Designing a nanobody against a TIGR02301 family protein

How can a binder cover a surface where hydrophobic side chains sit among charged and polar ones? This largely helical site on a TIGR02301 family protein from Alphaproteobacteria mixes tyrosines and aliphatic residues with arginines, amides and a glutamate. Burying nonpolar surface is generally favorable, but polar groups stripped of water need new partners.

Target sequence: MSGLPARAQSAAPGQETPAAPYDADLQRLAEVLGSLQYLRTVCGANEGQKWRSEMQALIDAEAPSGERRRQIVARYNRGYRGFEQTYRTCTPAADLAIRRYLEEGARIAREITARYAN

Starting nanobody: DVQLVESGGGLVQAGGSLRLSCAASGFTFSDYNMYWGRQAPGKGREWVSGIERGSGAAYYASSVKGRFTISRDNAKNTLYLQMNNLKPEDTALYYCATEGDDEDGLPGEPHYWGQGTQVTVSS

The predicted pose of the binder on its target:
């Protein structure tokens, strides 16, 4: 999840950035990060705000303000709040979802880096 | 108006304990995640601990894990931080915080802050 292109790190805070061809992948990654932040917390991983911090760093670098930021944040919140509604305790289903989301997040980050790193 | 009022700070020797309280008003306390943050002299504010609104799941910065315990009493609109085995590096102004609405930022992003209560740990 930390392998994104260096140009994503150069966006200044508060600036609107144009849509990018990888926005669908970024939005899905955001949803995965939100899901992980909730599920890992409820399952006692005690990672603090690890996934939120990764998401914050990503949007600060890639989409620091504007509609693009709002769309990415909305997908993170959808992942987080979706599981919050139905997963009040750690269950075997939550553990399975965590494993699947860890794999998916790593795959998306690798694909974005491989396809759009210039 | 959102109001968060911290209390329970003070001077304590290393190895000692303190219990911080935060009285909340102006919002439906049970509907929001709550947090503790702190700011040491000359440093930026750092996140310390959080507690989930629904599940009550608690989580901590690595520097305080095992020594601090966050809890909440929704009936009293009060957040707590039990601090044990205090160290000089825990010296800071401790803030209670809550999140804003989802459109304002990510869950877990403190939006409203109290004025803080001073904790000083002497060696």
């Amino acid at each position: 999840m930390s392998g994104l292109p260096a140009r994503a790190q150069s966006a200044a805070p508060g600036q609107e950035t144009p849509a990018a061809p990888y926005d669908a992948d970024l939005q899905r990654l955001a949803e995965v990060l939100g899901s992980l932040q909730y599920l890992r917390t409820v399952c006692g991983a005690n990672e603090g705000q690890k996934w939120r911090s990764e998401m914050q760093a990503l949007i600060d670098a890639e989409a620091p303000s504007g509609e693009r930021r709002r769309q990415i944040v909305a997908r993170y919140n959808r992942g987080y709040r979706g599981f919050e509604q139905t997963y009040r305790t750690c269950t075997p289903a939550a553990d399975l979802a965590i494993r699947r989301y860890l794999e998916e997040g790593a795959r998306i980050a690798r694909e974005i880096t491989a396809r759009y790193a210039n | 108006d959102v109001q968060l009022v911290e209390s329970g700070g003070g001077l304590v020797q290393a190895g000692g304990s303190l219990r911080l309280s935060c009285a909340a008003s102006g919002f439906t306390f049970s509907d929001y995640n709550m947090y503790w943050g702190r700011q040491a002299p000359g440093k930026g504010r750092e996140w310390v601990s959080g507690i989930e609104r629904g599940s009550g799941a608690a989580y901590y910065a690595s520097s305080v894990k095992g020594r601090f315990t966050i809890s909440r009493d929704n009936a009293k609109n009060t957040l707590y931080l039990q601090m044990n085995n205090l160290k000089p590096e825990d010296t800071a102004l401790y803030y209670c915080a809550t999140e804003g609405d989802d459109e304002d930022g990510l869950p877990g992003e403190p939006h409203y802050w109290g004025q803080g209560t001073q904790v000083t740990v002497s060696s």

All structures and binding changes here are computational predictions rather than measurements. Residues are numbered sequentially along each chain, not by an antibody scheme. Every mutation is made in the nanobody, and each mutant is compared with the baseline, the best design so far.

Mutant 1. D to Y at position 102 replaces a CDR3 aspartate that forms a salt bridge with target R81 and a backbone hydrogen bond with target N77. Predicted affinity decreases. No reliable pose emerges, but losing the charge that pairs with the arginine is a likely cause.

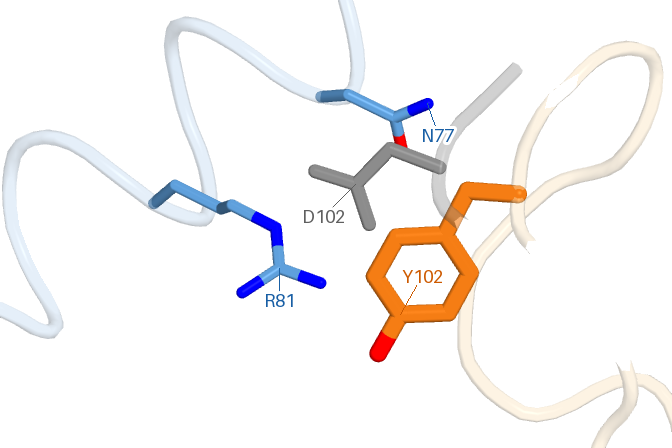
D to Y at position 102, with the old side chain gray, the new one orange and target N77 and R81 blue. Each close-up shows one of several predicted models, with close polar atoms joined by dashes; a bond that most other predictions lack is treated as absent in the text.

Mutant 2. G to I at position 108 alters a CDR3 glycine that grazes target Q49 and R52. The mutant ranks lower. Its placement is uncertain; a branched side chain may crowd the interface or restrict the loop's backbone.

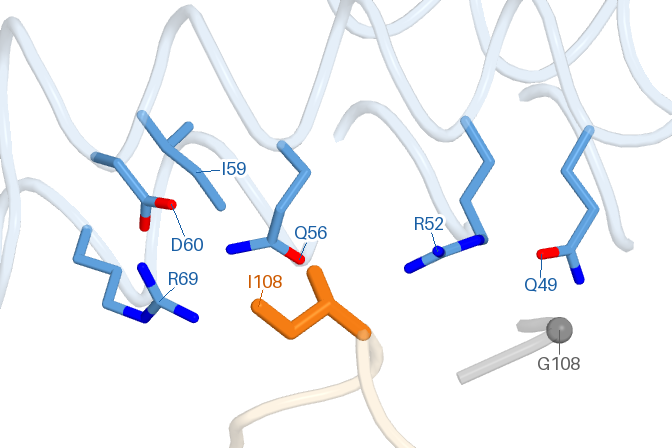
G to I at position 108, overlaid on the earlier pose near target Q49, R52 and Q56.

Mutant 3. S to D at position 55 changes a CDR2 serine lying just within reach of target Y38 and R88. This is predicted to diminish binding. With no dependable pose the cause is unclear, but a nearby arginine does not guarantee that an acid helps.

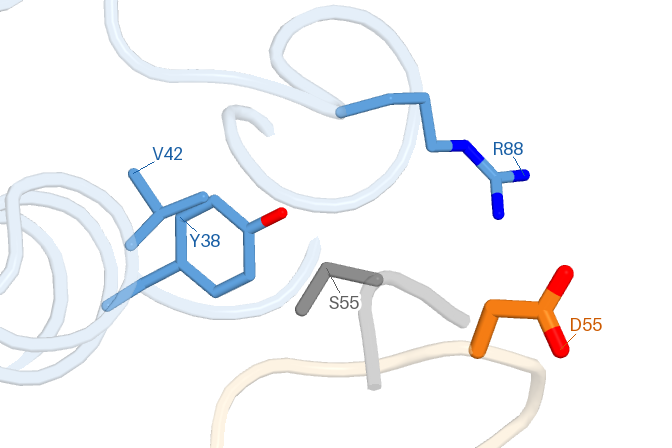
S to D at position 55, overlaid on the earlier pose near target Y38, V42 and R88.

Mutant 4. E to K at position 52 reverses the charge of a CDR2 glutamate that hydrogen-bonds to target Y80 and sits near target E84, another acid. Predicted affinity decreases. The pose is unresolved, and the result suggests that charge repulsion is not the only consideration here.

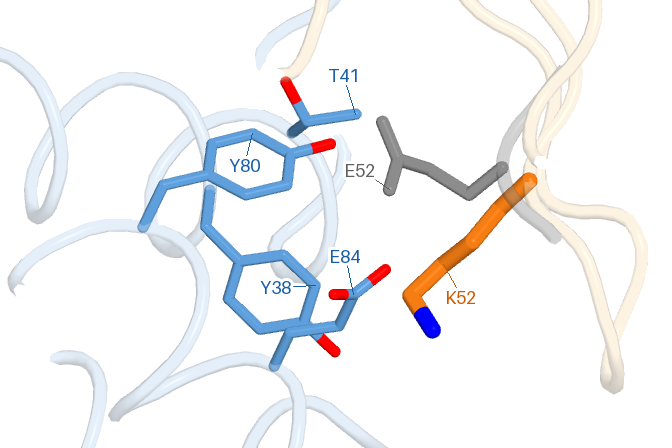
E to K at position 52, with target Y38, T41, Y80 and E84.

Mutant 5. D to L at position 102 revisits the aspartate that contacts target N77 and R81. It ranks below the baseline, without a trustworthy pose. Neither an aromatic nor an aliphatic replacement serves, which points to the value of the salt bridge.

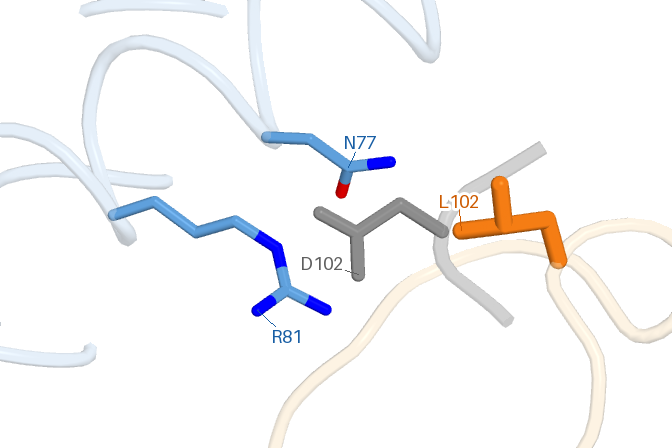
D to L at position 102, beside target N77 and R81.

Mutant 6. Y to N at position 35 swaps a CDR1 tyrosine that has no consistent target contact. The mutation is predicted to diminish binding. The nanobody cannot be placed reliably, and the contacts offer no explanation.

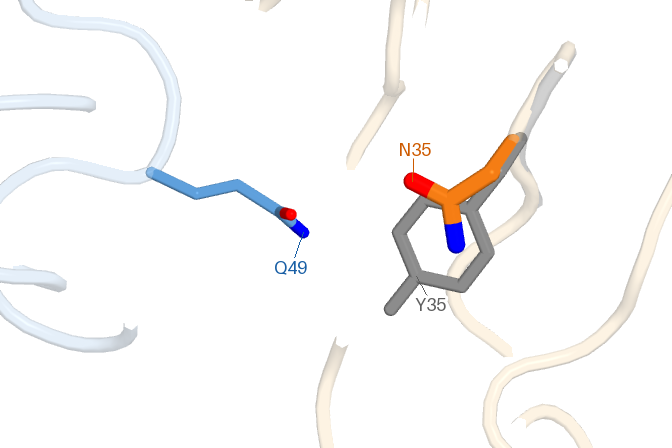
Y to N at position 35, overlaid on the earlier pose near target Q49.

Mutant 7. G to L at position 54 adds a side chain where CDR2 only brushes target R88. Predicted affinity increases, and this becomes the baseline. The leucine rests against target E84, while binder G108 gains a backbone hydrogen bond to target R52. The leucine probably helps by covering more surface, since even glutamate has methylene groups to pack against.

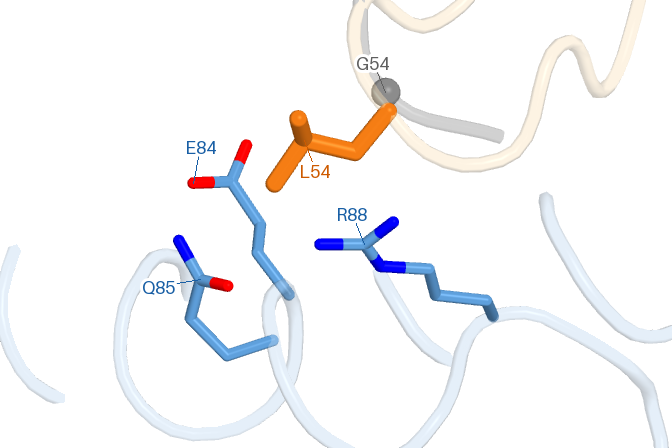
G to L at position 54, with target E84, Q85 and R88.

Mutant 8. N to F at position 33 replaces a CDR1 asparagine hydrogen-bonded to target Y80. The mutant ranks far lower and has no credible pose. Phenylalanine cannot supply that bond, and its ring may be too large for the space.

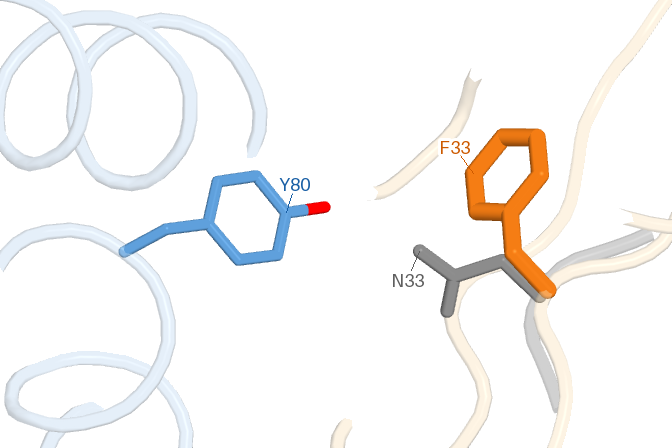
N to F at position 33, beside target Y80.

Mutant 9. N to D at position 33 gives the same partner of target Y80 a negative charge. Predicted affinity is essentially unchanged, so the baseline stands. Aspartate keeps the hydrogen bond and adds a salt bridge to target R81. However, it lies near target E84, and binder E52 loses its own bond to the tyrosine, so gains and costs may cancel.

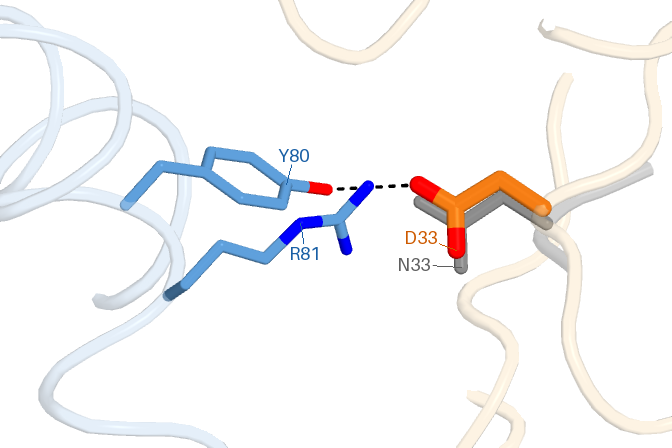
N to D at position 33, with target Y80 and R81.

Mutant 10. A to P at position 57 changes a CDR2 alanine nestled against target T41 and V42. Predicted affinity decreases sharply. No clear pose results; proline restricts the backbone and lacks an amide hydrogen, so it may distort this segment.

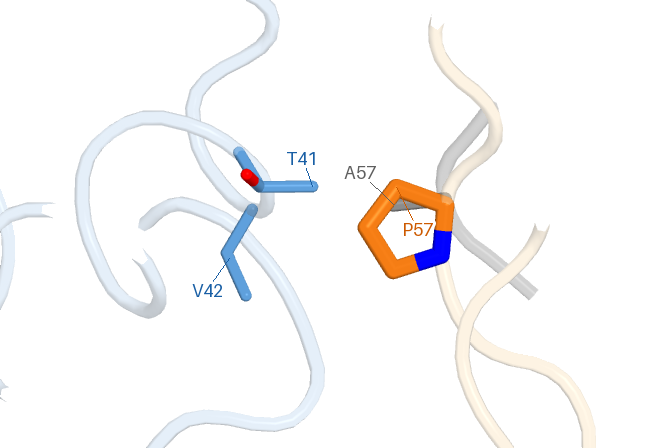
A to P at position 57, beside target T41 and V42.

Mutant 11. E to L at position 52 replaces the glutamate that lies against target Y38 and T41, bonds to Y80 and neighbors E84. The mutation is predicted to boost binding and is carried forward. Leucine retains the first two contacts, and binder D102 gains packing with target N77, although the hydrogen bonds to target Y80 and, from binder G108, to R52 disappear. Given the lysine result, this spot seems to prefer nonpolar packing to either charge.

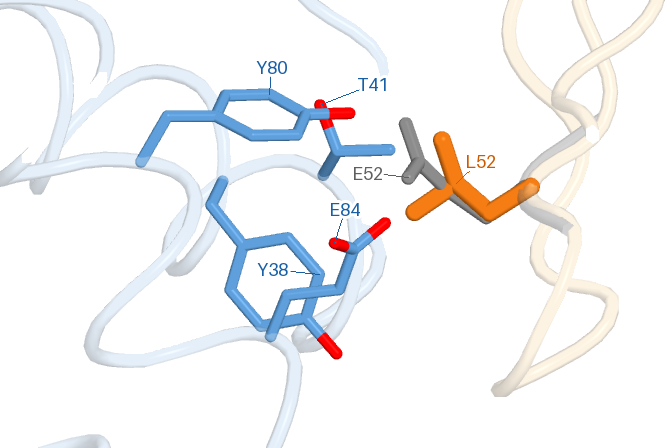
E to L at position 52, with target Y38, T41, Y80 and E84.

Mutant 12. R to K at position 53 exchanges a CDR2 arginine that forms a salt bridge with target E84 near the positive target R81. The mutant ranks about level, and arginine stays. Lysine trades the bridge for packing on the same glutamate and remains near the like charge, suggesting that this bridge adds little overall.

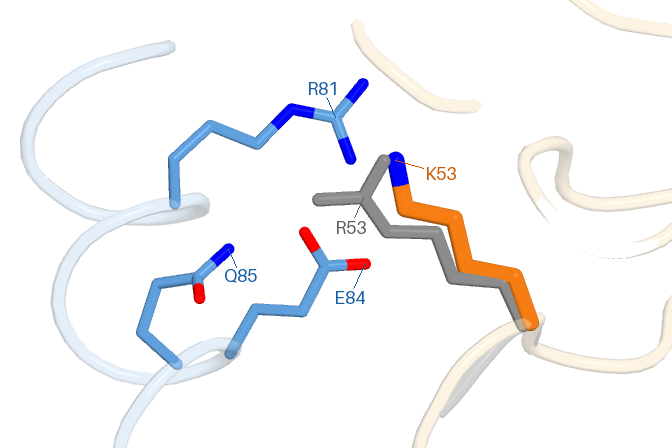
R to K at position 53, with target R81, E84 and Q85.

Mutant 13. P to A at position 107 removes a CDR3 ring that touches target Y76, N77, Y80 and R81. Predicted affinity increases, giving a new baseline. Alanine gives up target Y76 but forms a backbone hydrogen bond with N77. Elsewhere, binder Y59 bonds to target Q49, and binder E109 pairs with target R52. Freeing the backbone amide may let the loop settle more favorably.

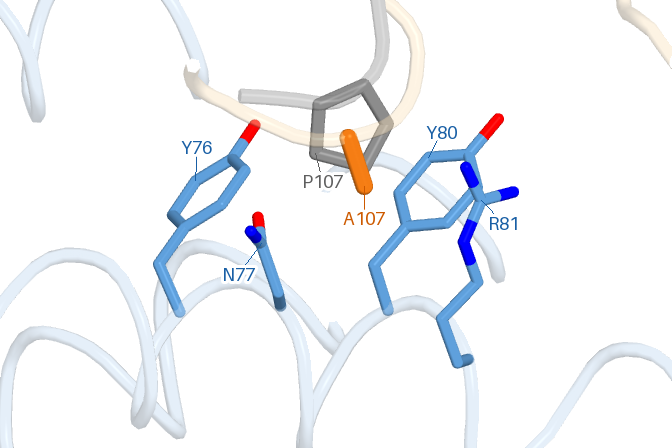
P to A at position 107, with target Y76, N77, Y80 and R81.

Mutant 14. S to D at position 55 recurs, now with the serine resting on target R88. This is predicted to diminish binding greatly. Aspartate finds no lasting partner, and binder W47, L52 and L54 each lose a packing contact, although binder R53 gains a backbone hydrogen bond to target R88. A carboxylate may be too costly to desolvate here, which would fit both attempts.

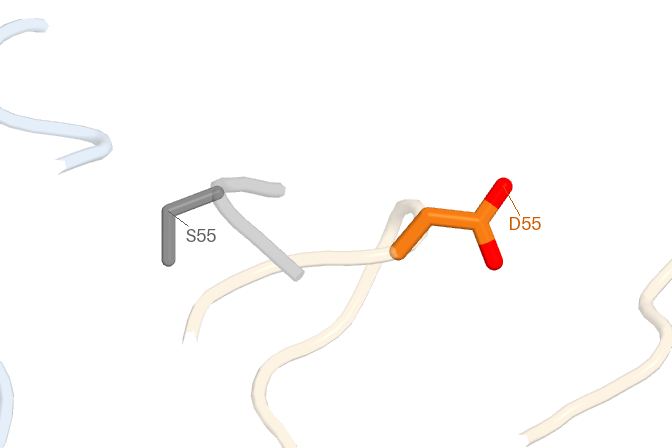
S to D at position 55, with the earlier binder overlaid on the new pose.

Mutant 15. E to Q at position 109 neutralizes a CDR3 glutamate that meets target R52 through packing and a salt bridge. Predicted affinity holds roughly steady, and the mutation is not kept. Glutamine preserves only the packing, implying that the charge matters little.

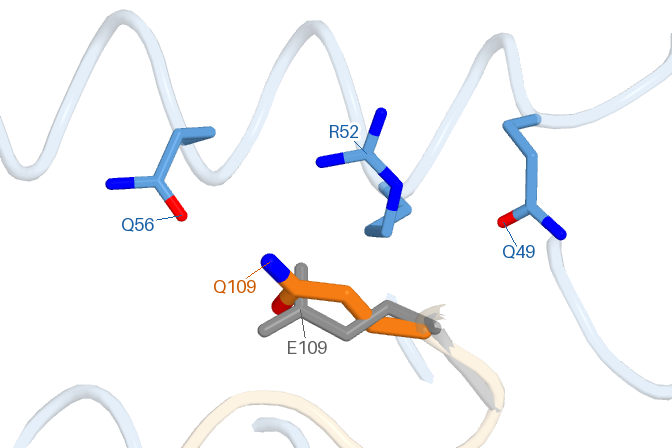
E to Q at position 109, with target Q49, R52 and Q56.

Mutant 16. Y to S at position 35 shrinks the CDR1 tyrosine, which now lightly contacts target Q49. The mutant ranks higher and becomes the baseline. Serine makes no consistent contact, but binder G108 regains its backbone bond to target R52, while binder Y59 and A107 shed some contacts. The effect is probably indirect, and the contacts do not explain why asparagine fares differently on an earlier baseline.

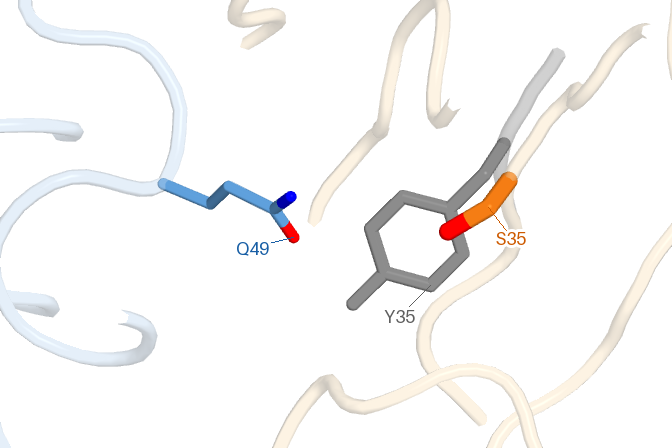
Y to S at position 35, near target Q49.

Mutant 17. L to G at position 106 removes a CDR3 side chain seated among target R52, M55, Q56, I59, V73 and Y76. Predicted affinity decreases steeply, and the pose becomes uncertain. Glycine likely leaves this largely hydrophobic pocket empty and loosens the loop.

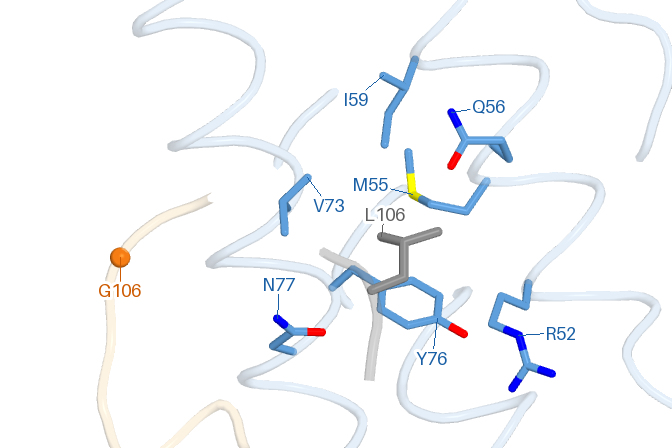
L to G at position 106, overlaid on the earlier pose near target M55, I59, V73 and Y76.

The best design is mutant 16, which ranks far above the start and has a confidently predicted interface. It combines Y to S at position 35, E to L at position 52, G to L at position 54 and P to A at position 107.

Final nanobody: DVQLVESGGGLVQAGGSLRLSCAASGFTFSDYNMSWGRQAPGKGREWVSGILRLSGAAYYASSVKGRFTISRDNAKNTLYLQMNNLKPEDTALYYCATEGDDEDGLAGEPHYWGQGTQVTVSS

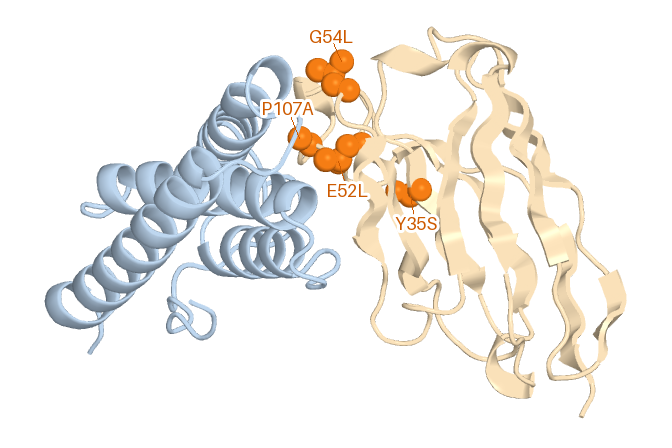
The final complex, with the target pale blue, the binder pale orange and side chains that differ from the start as orange spheres.

For this target, the predictions favor a CDR3 with leucine at position 106 in the hydrophobic pocket and aspartate at 102, which joins binder E99 in pairing with target R81. Small residues at binder positions 105, 107 and 108 accompany backbone hydrogen bonds to target N77 and R52. In CDR2, they favor leucine at 52 against target Y38 and T41, and leucine at 54 across target E84, Q85 and R88. CDR1 does best with a compact hydrogen-bonding partner for target Y80 at position 33 and, among the residues tried, serine at 35.

The predictions argue against giving the binder a bulky ring at 33, a charge at 52, aspartate at 55, proline at 57 or 107, a hydrophobic replacement at 102 or 108, or glycine at 106. Salt bridges need individual judgment: the one from binder position 102 appears important, while those from 53 and 109 can each be given up at little predicted cost.